# Editing a nanobody against a DUF1033 family protein

The target is a DUF1033 family protein from an unclassified Sporosarcina. Its site spans helices, strands and loops, and is rich in aromatic and acidic side chains.

Target sequence: MYEVVYMKADFEPWWMFEEWREYSVTSKTFTDSQSMQEHLQQLIEEMLPQFDYYEHRKGCFHAFWSDSEKHYCEGCEGDSQIYHGIIVLFNDRPNLS

Starting nanobody: QVQLQESGGGLVQPGGSLRLSCAASGSSIRAYYVGWYRQDPGKGRELVALISHRGYTDYAGSVKGRFTISRDNAKNTVYLEMSSLKPEDTAVYYCNAQRRIRGGLLEEFWGQGTQVTVSS

The two are predicted to dock like this:
Amino acid sequence: MYEVVYMKADFEPWWMFEEWREYSVTSKTFTDSQSMQEHLQQLIEEMLPQFDYYEHRKGCFHAFWSDSEKHYCEGCEGDSQIYHGIIVLFNDRPNLS
Amino acid sequence: QVQLQESGGGLVQPGGSLRLSCAASGSSIRAYYVGWYRQDPGKGRELVALISHRGYTDYAGSVKGRFTISRDNAKNTVYLEMSSLKPEDTAVYYCNAQRRIRGGLLEEFWGQGTQVTVSS
């Protein structure tokens, strides 16, 4: 069972802090890799022009961000960077490549 | 500009405990992710524990439940409490501070390292 999770947080998706699911916005599940990959590719293609920066790690973590999108962080006493993240899971674990 | 200085390393017997400190100077680290990495000779550095600017933590599987990372922003210092130490924990431990800055760049600083040796 594949899952493609879209999340929005002030940390990159590859850290997968225990709290990370609290920042999930949407997700979609797939039984086969091909349907999952087609969805993932479409989502990446839709997001790339919307953000200034993109980074991809380990085949399953994608982060999109822009300098202009920040959130005040009380503990930091300043702004923190907002990331739009995609995590690809297989059987509830990162789909590492 | 941030400078990081580790302390608290040493020789300890298996099952023992140590507390590592990473004291920062030059600038506040409160907006940084701070991590402890460790390295055996001839190998790359591996992440041991990380604490985000928000205080969220991540641990290597081999240390989870035994090590605790914490930050005290008022003292500009990050700690690694290590308990139930094993010979496999023997390494040089490095403090790392990182954050994203303008242009999508990663600003990163490293300390000089502190030796931890677990041996009977």

All structures and binding effects here are computed, not measured. Numbering is sequential along each chain, not by an antibody scheme. Edited residues are always the binder's, and each variant is compared with the parent, the best design so far.

## Methionine in place of Thr57

Thr57, in CDR2, only grazes target Phe17. The variant comes out about level in the prediction, and the parent stays. Methionine merely brushes target Phe17 and Glu18, so its length seems to add little.

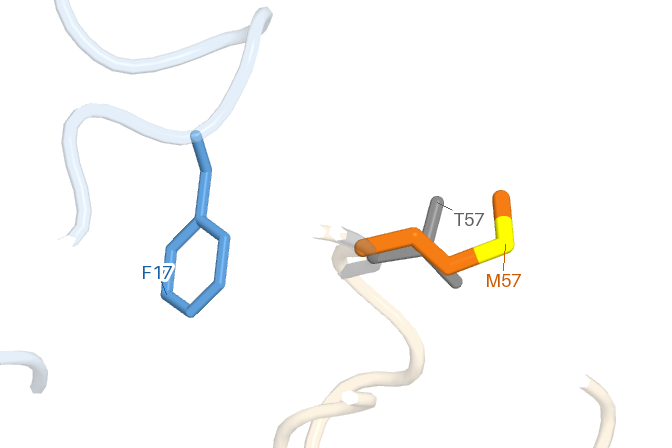
Methionine (orange) in place of Thr57 (gray), with target Phe17 (blue). Throughout, dashed lines are the polar contacts of just the one model drawn; the description keeps to bonds found in a majority of the models.

## Isoleucine in place of Tyr33, aspartate in place of Gly104

Tyr33, in CDR1, lies against target Phe11 and Trp15 and hydrogen-bonds to Glu12 and the Asp10 backbone. Gly104, in CDR3, skims target Tyr53, Trp65 and Asp67. The variant is more likely to bind, by the model, and becomes the parent.

Ile33 rests on target Trp15 and Phe17, while Asp104 makes little contact. Binder Gln98 now meets target Trp15, and binder Thr57 gains a backbone-to-backbone hydrogen bond with target Glu18. A compact hydrophobe may seat the binder better on this aromatic patch, though neither edit is tested alone.

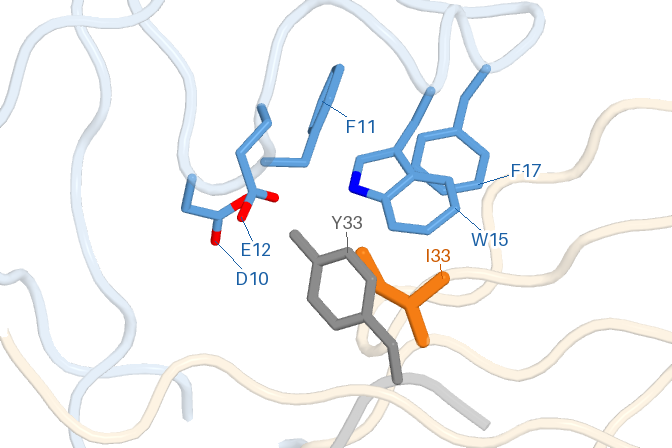
Isoleucine in place of Tyr33, with target Asp10, Phe11, Glu12, Trp15 and Phe17.

## Proline in place of Arg102

Arg102, in CDR3, has only faint contact with target Asp67. This variant comes out behind in the prediction and is dropped. Proline's contact is equally faint, but binder Arg100 loses a hydrogen bond to target Tyr83, even as binder Asp104 settles against target Tyr53 and Trp65. Proline may distort the loop, or the lost positive charge may matter.

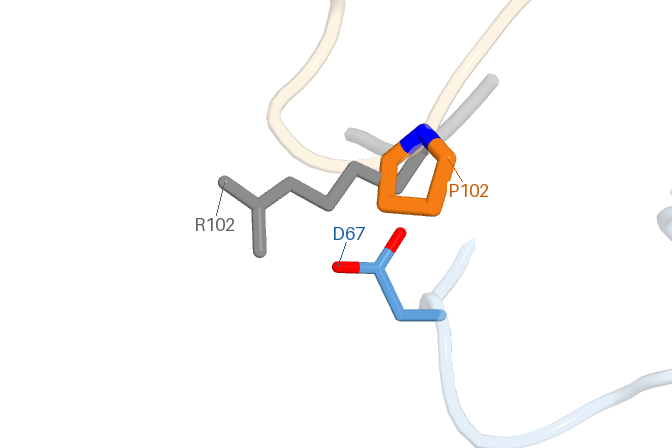
Proline in place of Arg102, with target Asp67.

## Asparagine in place of Asp58

Asp58, in CDR2, leans on target Phe17, close to the like charge of target Glu18. The prediction puts the variant ahead, making it the parent. Asn58 hydrogen-bonds to the backbone of target Trp15 and Met16 and sits against Met16 and Phe17, although binder Leu50 leaves that ring. The neutral amide probably relieves repulsion while supplying a donor that aspartate lacks.

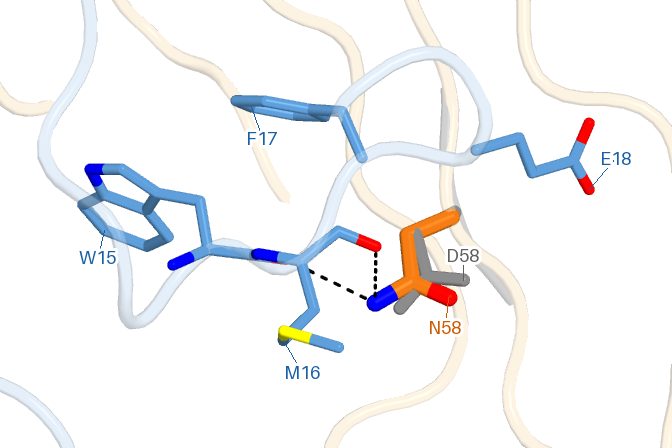
Asparagine in place of Asp58, with target Trp15, Met16, Phe17 and Glu18.

## Serine in place of Gly103

Gly103, in CDR3, hydrogen-bonds through its backbone to target Trp65 and Asp67. By the model, the variant is less likely to bind, and it is discarded. Serine bonds to both residues and presses on target Tyr53 and Trp65, but binder Arg100 loses its packing against target Tyr83. Even a small side chain may shift this loop.

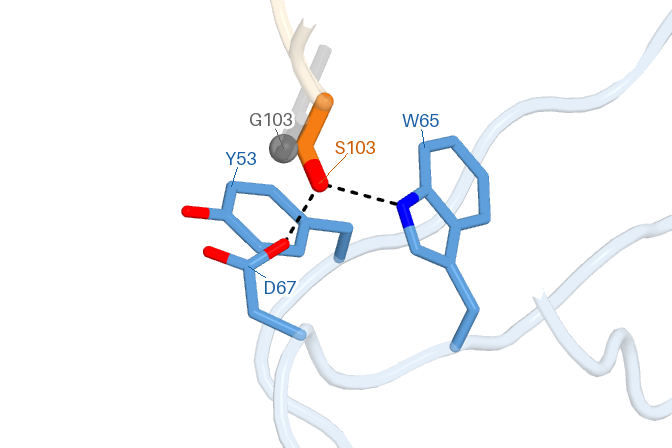
Serine in place of Gly103, with target Tyr53, Trp65 and Asp67.

## Isoleucine in place of Tyr56

Tyr56, in CDR2, nestles among target Phe11, Phe17, Glu19 and Tyr23, hydrogen-bonding to the last. The variant falls behind in the prediction, so tyrosine stays. Isoleucine reaches only target Phe17 and is probably too short to fill the space.

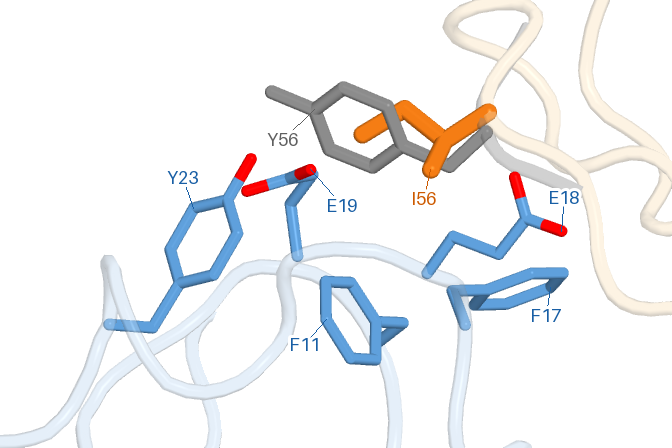
Isoleucine in place of Tyr56, with target Phe11, Phe17, Glu19 and Tyr23.

## Leucine in place of Gly103

The parent's Gly103 holds target Trp65 and Asp67 through backbone hydrogen bonds. The variant is far less likely to bind, by the model, and is dropped. Leucine contacts target Tyr53 and keeps the Trp65 bond but loses the one to Asp67. Its bulk plausibly pushes the backbone away.

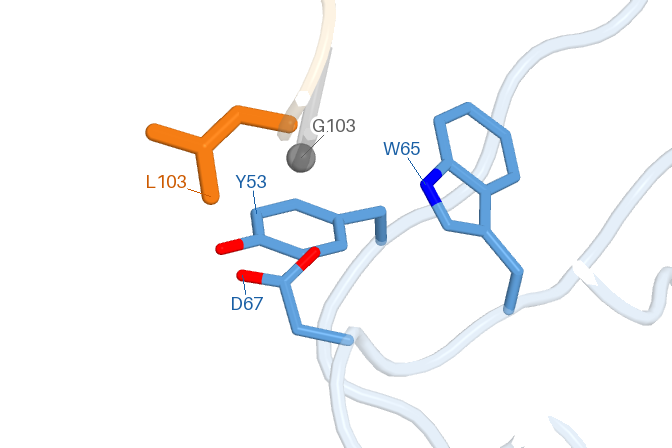
Leucine in place of Gly103, with target Tyr53, Trp65 and Asp67.

## Glycine in place of Ala31

Ala31, in CDR1, just reaches target Cys76. Predicted binding is about unchanged, and the parent stands. Glycine makes the same marginal contact, suggesting that the methyl group contributes little.

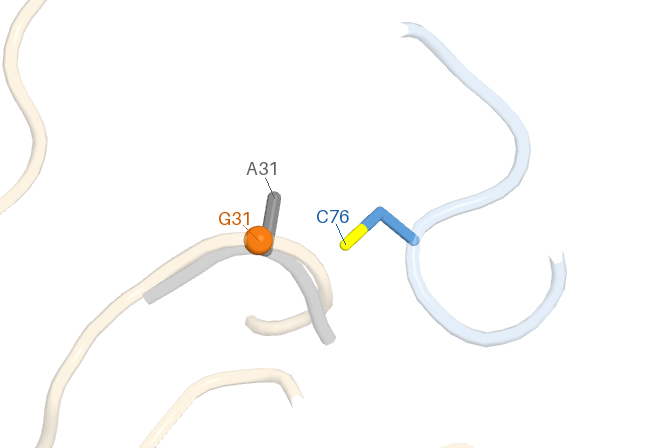
Glycine in place of Ala31, with target Cys76.

## Valine in place of Thr57, serine in place of Gly103

Both old residues use backbone hydrogen bonds, Thr57 to target Glu18 and Gly103 to target Trp65 and Asp67. The pair comes out behind in the prediction and is not kept. Valine retains its bond and adds packing against target Glu18, while serine repeats its earlier contacts. Serine is the likelier cause, since it also trails alone.

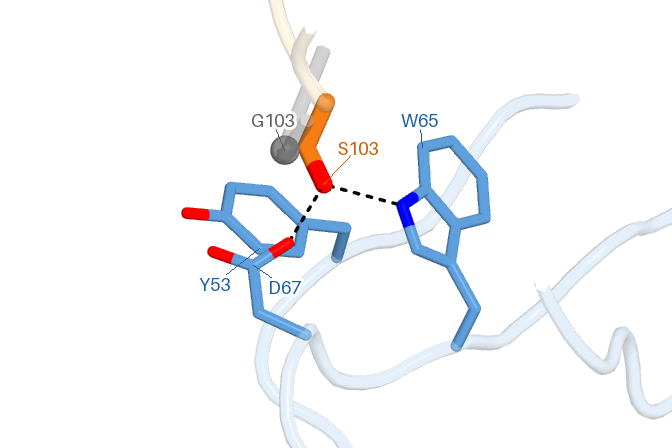
Serine in place of Gly103, with target Tyr53, Trp65 and Asp67.

## Serine in place of Gly103, alanine in place of Asp104

Gly103 bonds to target Trp65 and Asp67, while Asp104 grazes target Tyr53 and Trp65. The model rates this variant less likely to bind, so the parent remains. Serine keeps both backbone bonds and adds a hydrogen bond to target Tyr53, and alanine stays peripheral. These contacts do not explain the loss, which may reflect a loop shape that favors glycine.

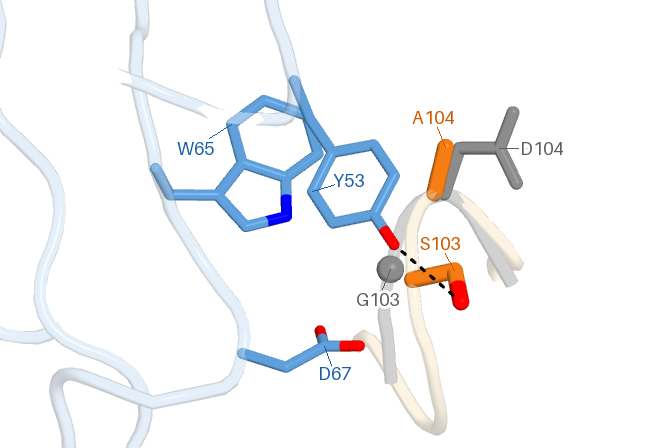
Serine and alanine in place of Gly103 and Asp104, with target Tyr53, Trp65 and Asp67.

## Tyrosine in place of His53

His53, in CDR2, touches target Asp10 and Cys76 and hydrogen-bonds to both the side chain and backbone of Asp10. In the prediction the variant lands behind, and histidine stays. Tyrosine adds contact with target Cys73 but keeps only the backbone bond. The larger ring probably cannot position a donor for the carboxylate.

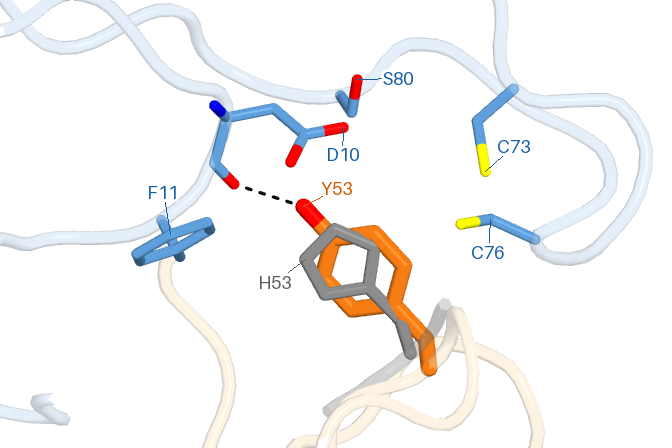
Tyrosine in place of His53, with target Asp10, Cys73 and Cys76.

## Serine in place of Ile33, asparagine in place of Asp104

Ile33 covers target Trp15 and Phe17, and Asp104 skims target Tyr53 and Trp65. Binding is less likely, by the model, and neither edit is kept. Serine loses target Phe17, asparagine remains marginal, and binder Arg54 gains contact with target Cys73. Reduced hydrophobic cover is a plausible cause, though the edits are not separated.

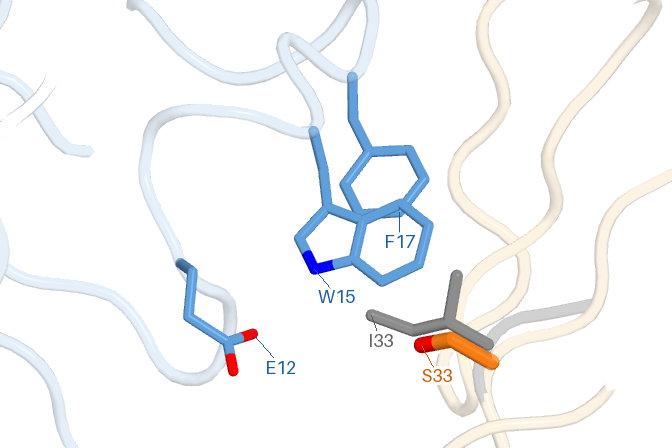
Serine in place of Ile33, with target Glu12, Trp15 and Phe17.

## Methionine in place of Ile33, lysine in place of Arg54

Ile33 sits on target Trp15 and Phe17, while Arg54, in CDR2, forms a salt bridge with target Asp10. The variant comes out behind in the prediction and is set aside. Both replacements preserve those contacts. Binder His53 trades its bond to the target Asp10 backbone for one to Ser80, and binder Leu50 regains target Phe17. The contacts do not clearly implicate either edit.

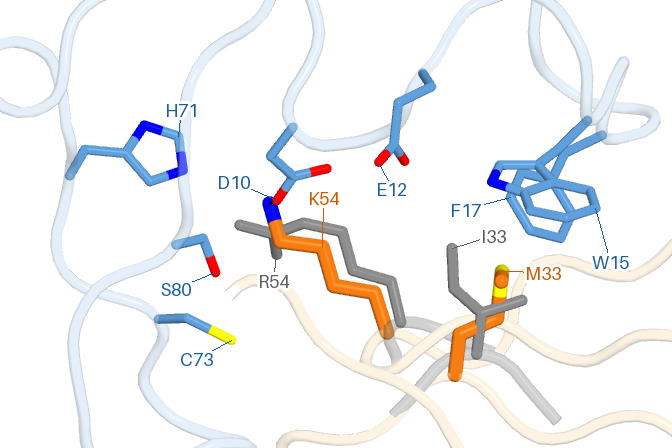
Methionine and lysine in place of Ile33 and Arg54, with target Asp10, Trp15, Phe17 and Ser80.

## Arginine in place of Tyr59

Tyr59, in CDR2, lightly brushes target Glu18. The variant is about as likely to bind, by the model, and is not adopted. Arginine forms a salt bridge with that glutamate, but the cost of desolvating the charges may cancel the gain.

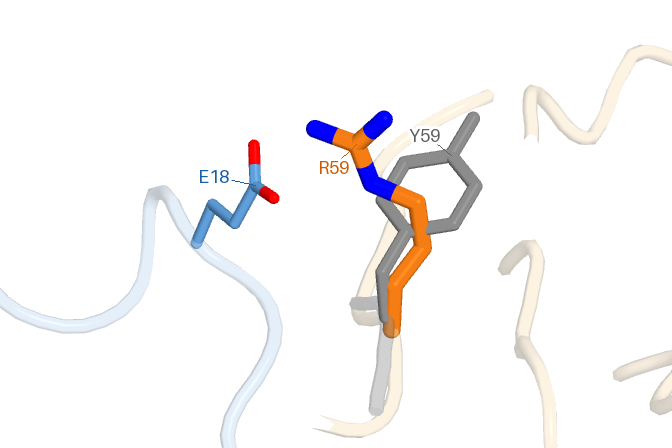
Arginine in place of Tyr59, with target Glu18.

## Valine in place of Thr57

Thr57 pairs its backbone with that of target Glu18. The prediction is roughly a tie, and threonine stays. Valine keeps the bond and adds packing against the glutamate, suggesting that the backbone matters most here.

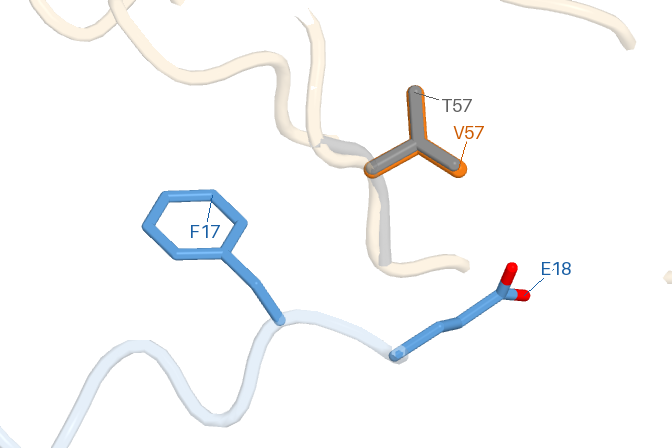
Valine in place of Thr57, with target Phe17 and Glu18.

## Glutamine in place of Ile101

Ile101, in CDR3, scarcely meets target Lys70. Predicted binding hardly moves, leaving the parent in place. Glutamine finds no lasting target contact, and there is apparently little here to lose.

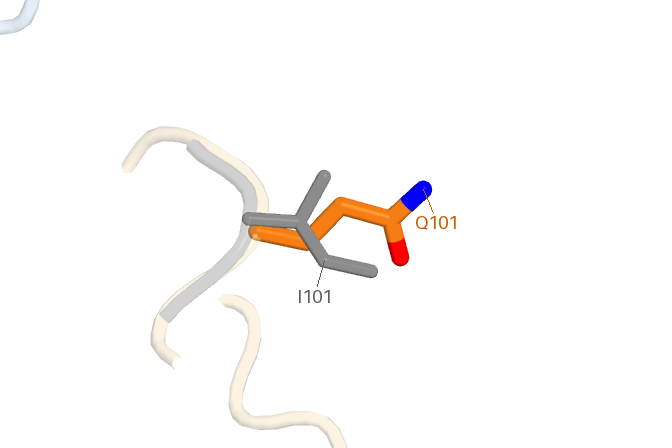
Glutamine in place of Ile101, with no target residue near enough to draw.

## Methionine in place of Tyr56

Tyr56 contacts target Phe11, Phe17, Glu19 and Tyr23, with a hydrogen bond to Tyr23. The variant comes out about even in the prediction and is not carried forward. Methionine reaches the same residues without that bond. Together with the isoleucine result, this suggests that filling the space matters more than the hydroxyl.

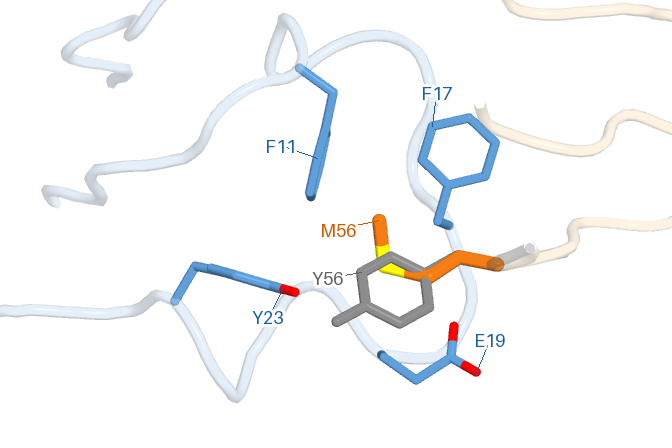
Methionine in place of Tyr56, with target Phe11, Phe17, Glu19 and Tyr23.

## Leucine in place of Arg30, alanine in place of Arg54

Arg30, in CDR1, lies along target Cys76 and forms a salt bridge with Glu77, while Arg54 pairs with target Asp10. The variant is less likely to bind, by the model, and is dropped. Leucine preserves the packing, but both salt bridges vanish, as does the bond from binder His53 to the target Asp10 side chain. Lost charge pairing probably hurts, though each edit's share is unknown.

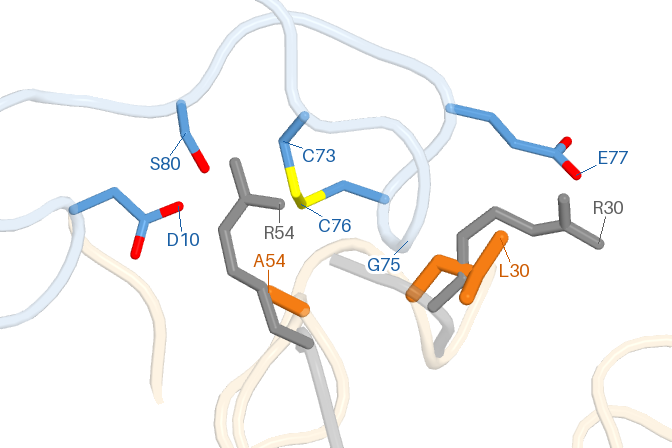
Leucine and alanine in place of Arg30 and Arg54, with target Asp10, Cys73, Cys76 and Glu77.

## Tyrosine in place of Arg30

Arg30 rests against target Cys76 and Glu77, pairing with the latter's charge. The prediction places the variant behind, and arginine stays. Tyrosine holds only target Cys76, which suggests that reaching Glu77 with a positive charge is useful.

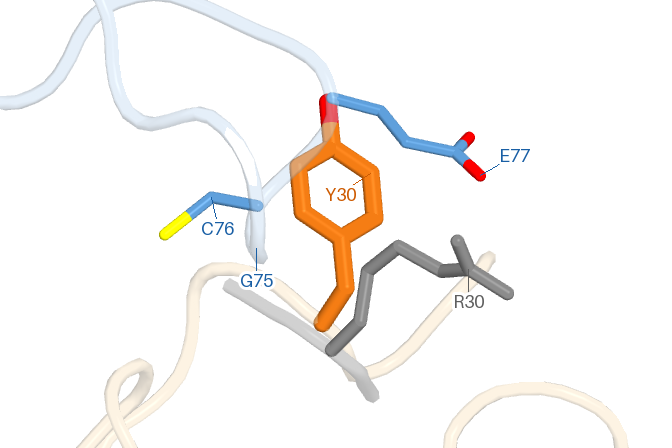
Tyrosine in place of Arg30, with target Gly75, Cys76 and Glu77.

## The resulting design and what the target wants

The best design carries isoleucine in place of Tyr33, asparagine in place of Asp58 and aspartate in place of Gly104. It comes out far ahead of the start in the prediction, with a confidently modelled interface.

Final sequence: QVQLQESGGGLVQPGGSLRLSCAASGSSIRAYIVGWYRQDPGKGRELVALISHRGYTNYAGSVKGRFTISRDNAKNTVYLEMSSLKPEDTAVYYCNAQRRIRGDLLEEFWGQGTQVTVSS

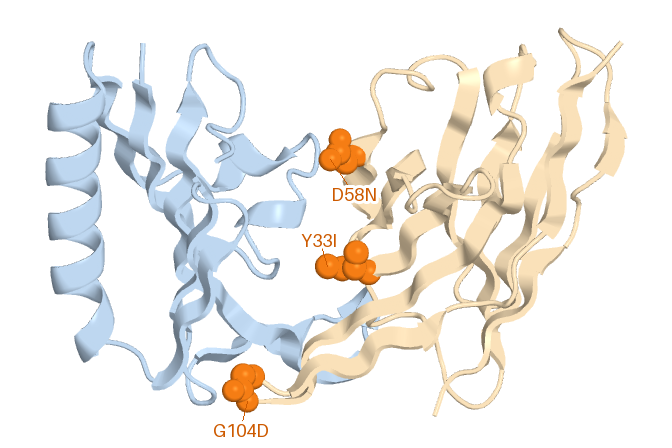
The final complex, with the target pale blue, the binder pale orange and the changed side chains as orange spheres.

Around target Trp15 and Phe17, the predictions favor a neutral amide at binder position 58, a side chain with the reach of tyrosine or methionine at 56, and probably a compact hydrophobe at 33. On the acidic surface, they favor binder Arg30 facing target Glu77, and binder His53 and Arg54 facing target Asp10. In CDR3, they favor glycine at 103, bonded to target Trp65 and Asp67. Binder Arg100 bridges to target Glu12 and Glu55 but is never varied.

The edits tried at binder positions 31, 57, 59 and 101 make little predicted difference alone. The predictions argue against aspartate at 58, proline at 102, serine or especially leucine at 103, a short branched residue at 56, and giving up the polar contacts with target Asp10 and Glu77.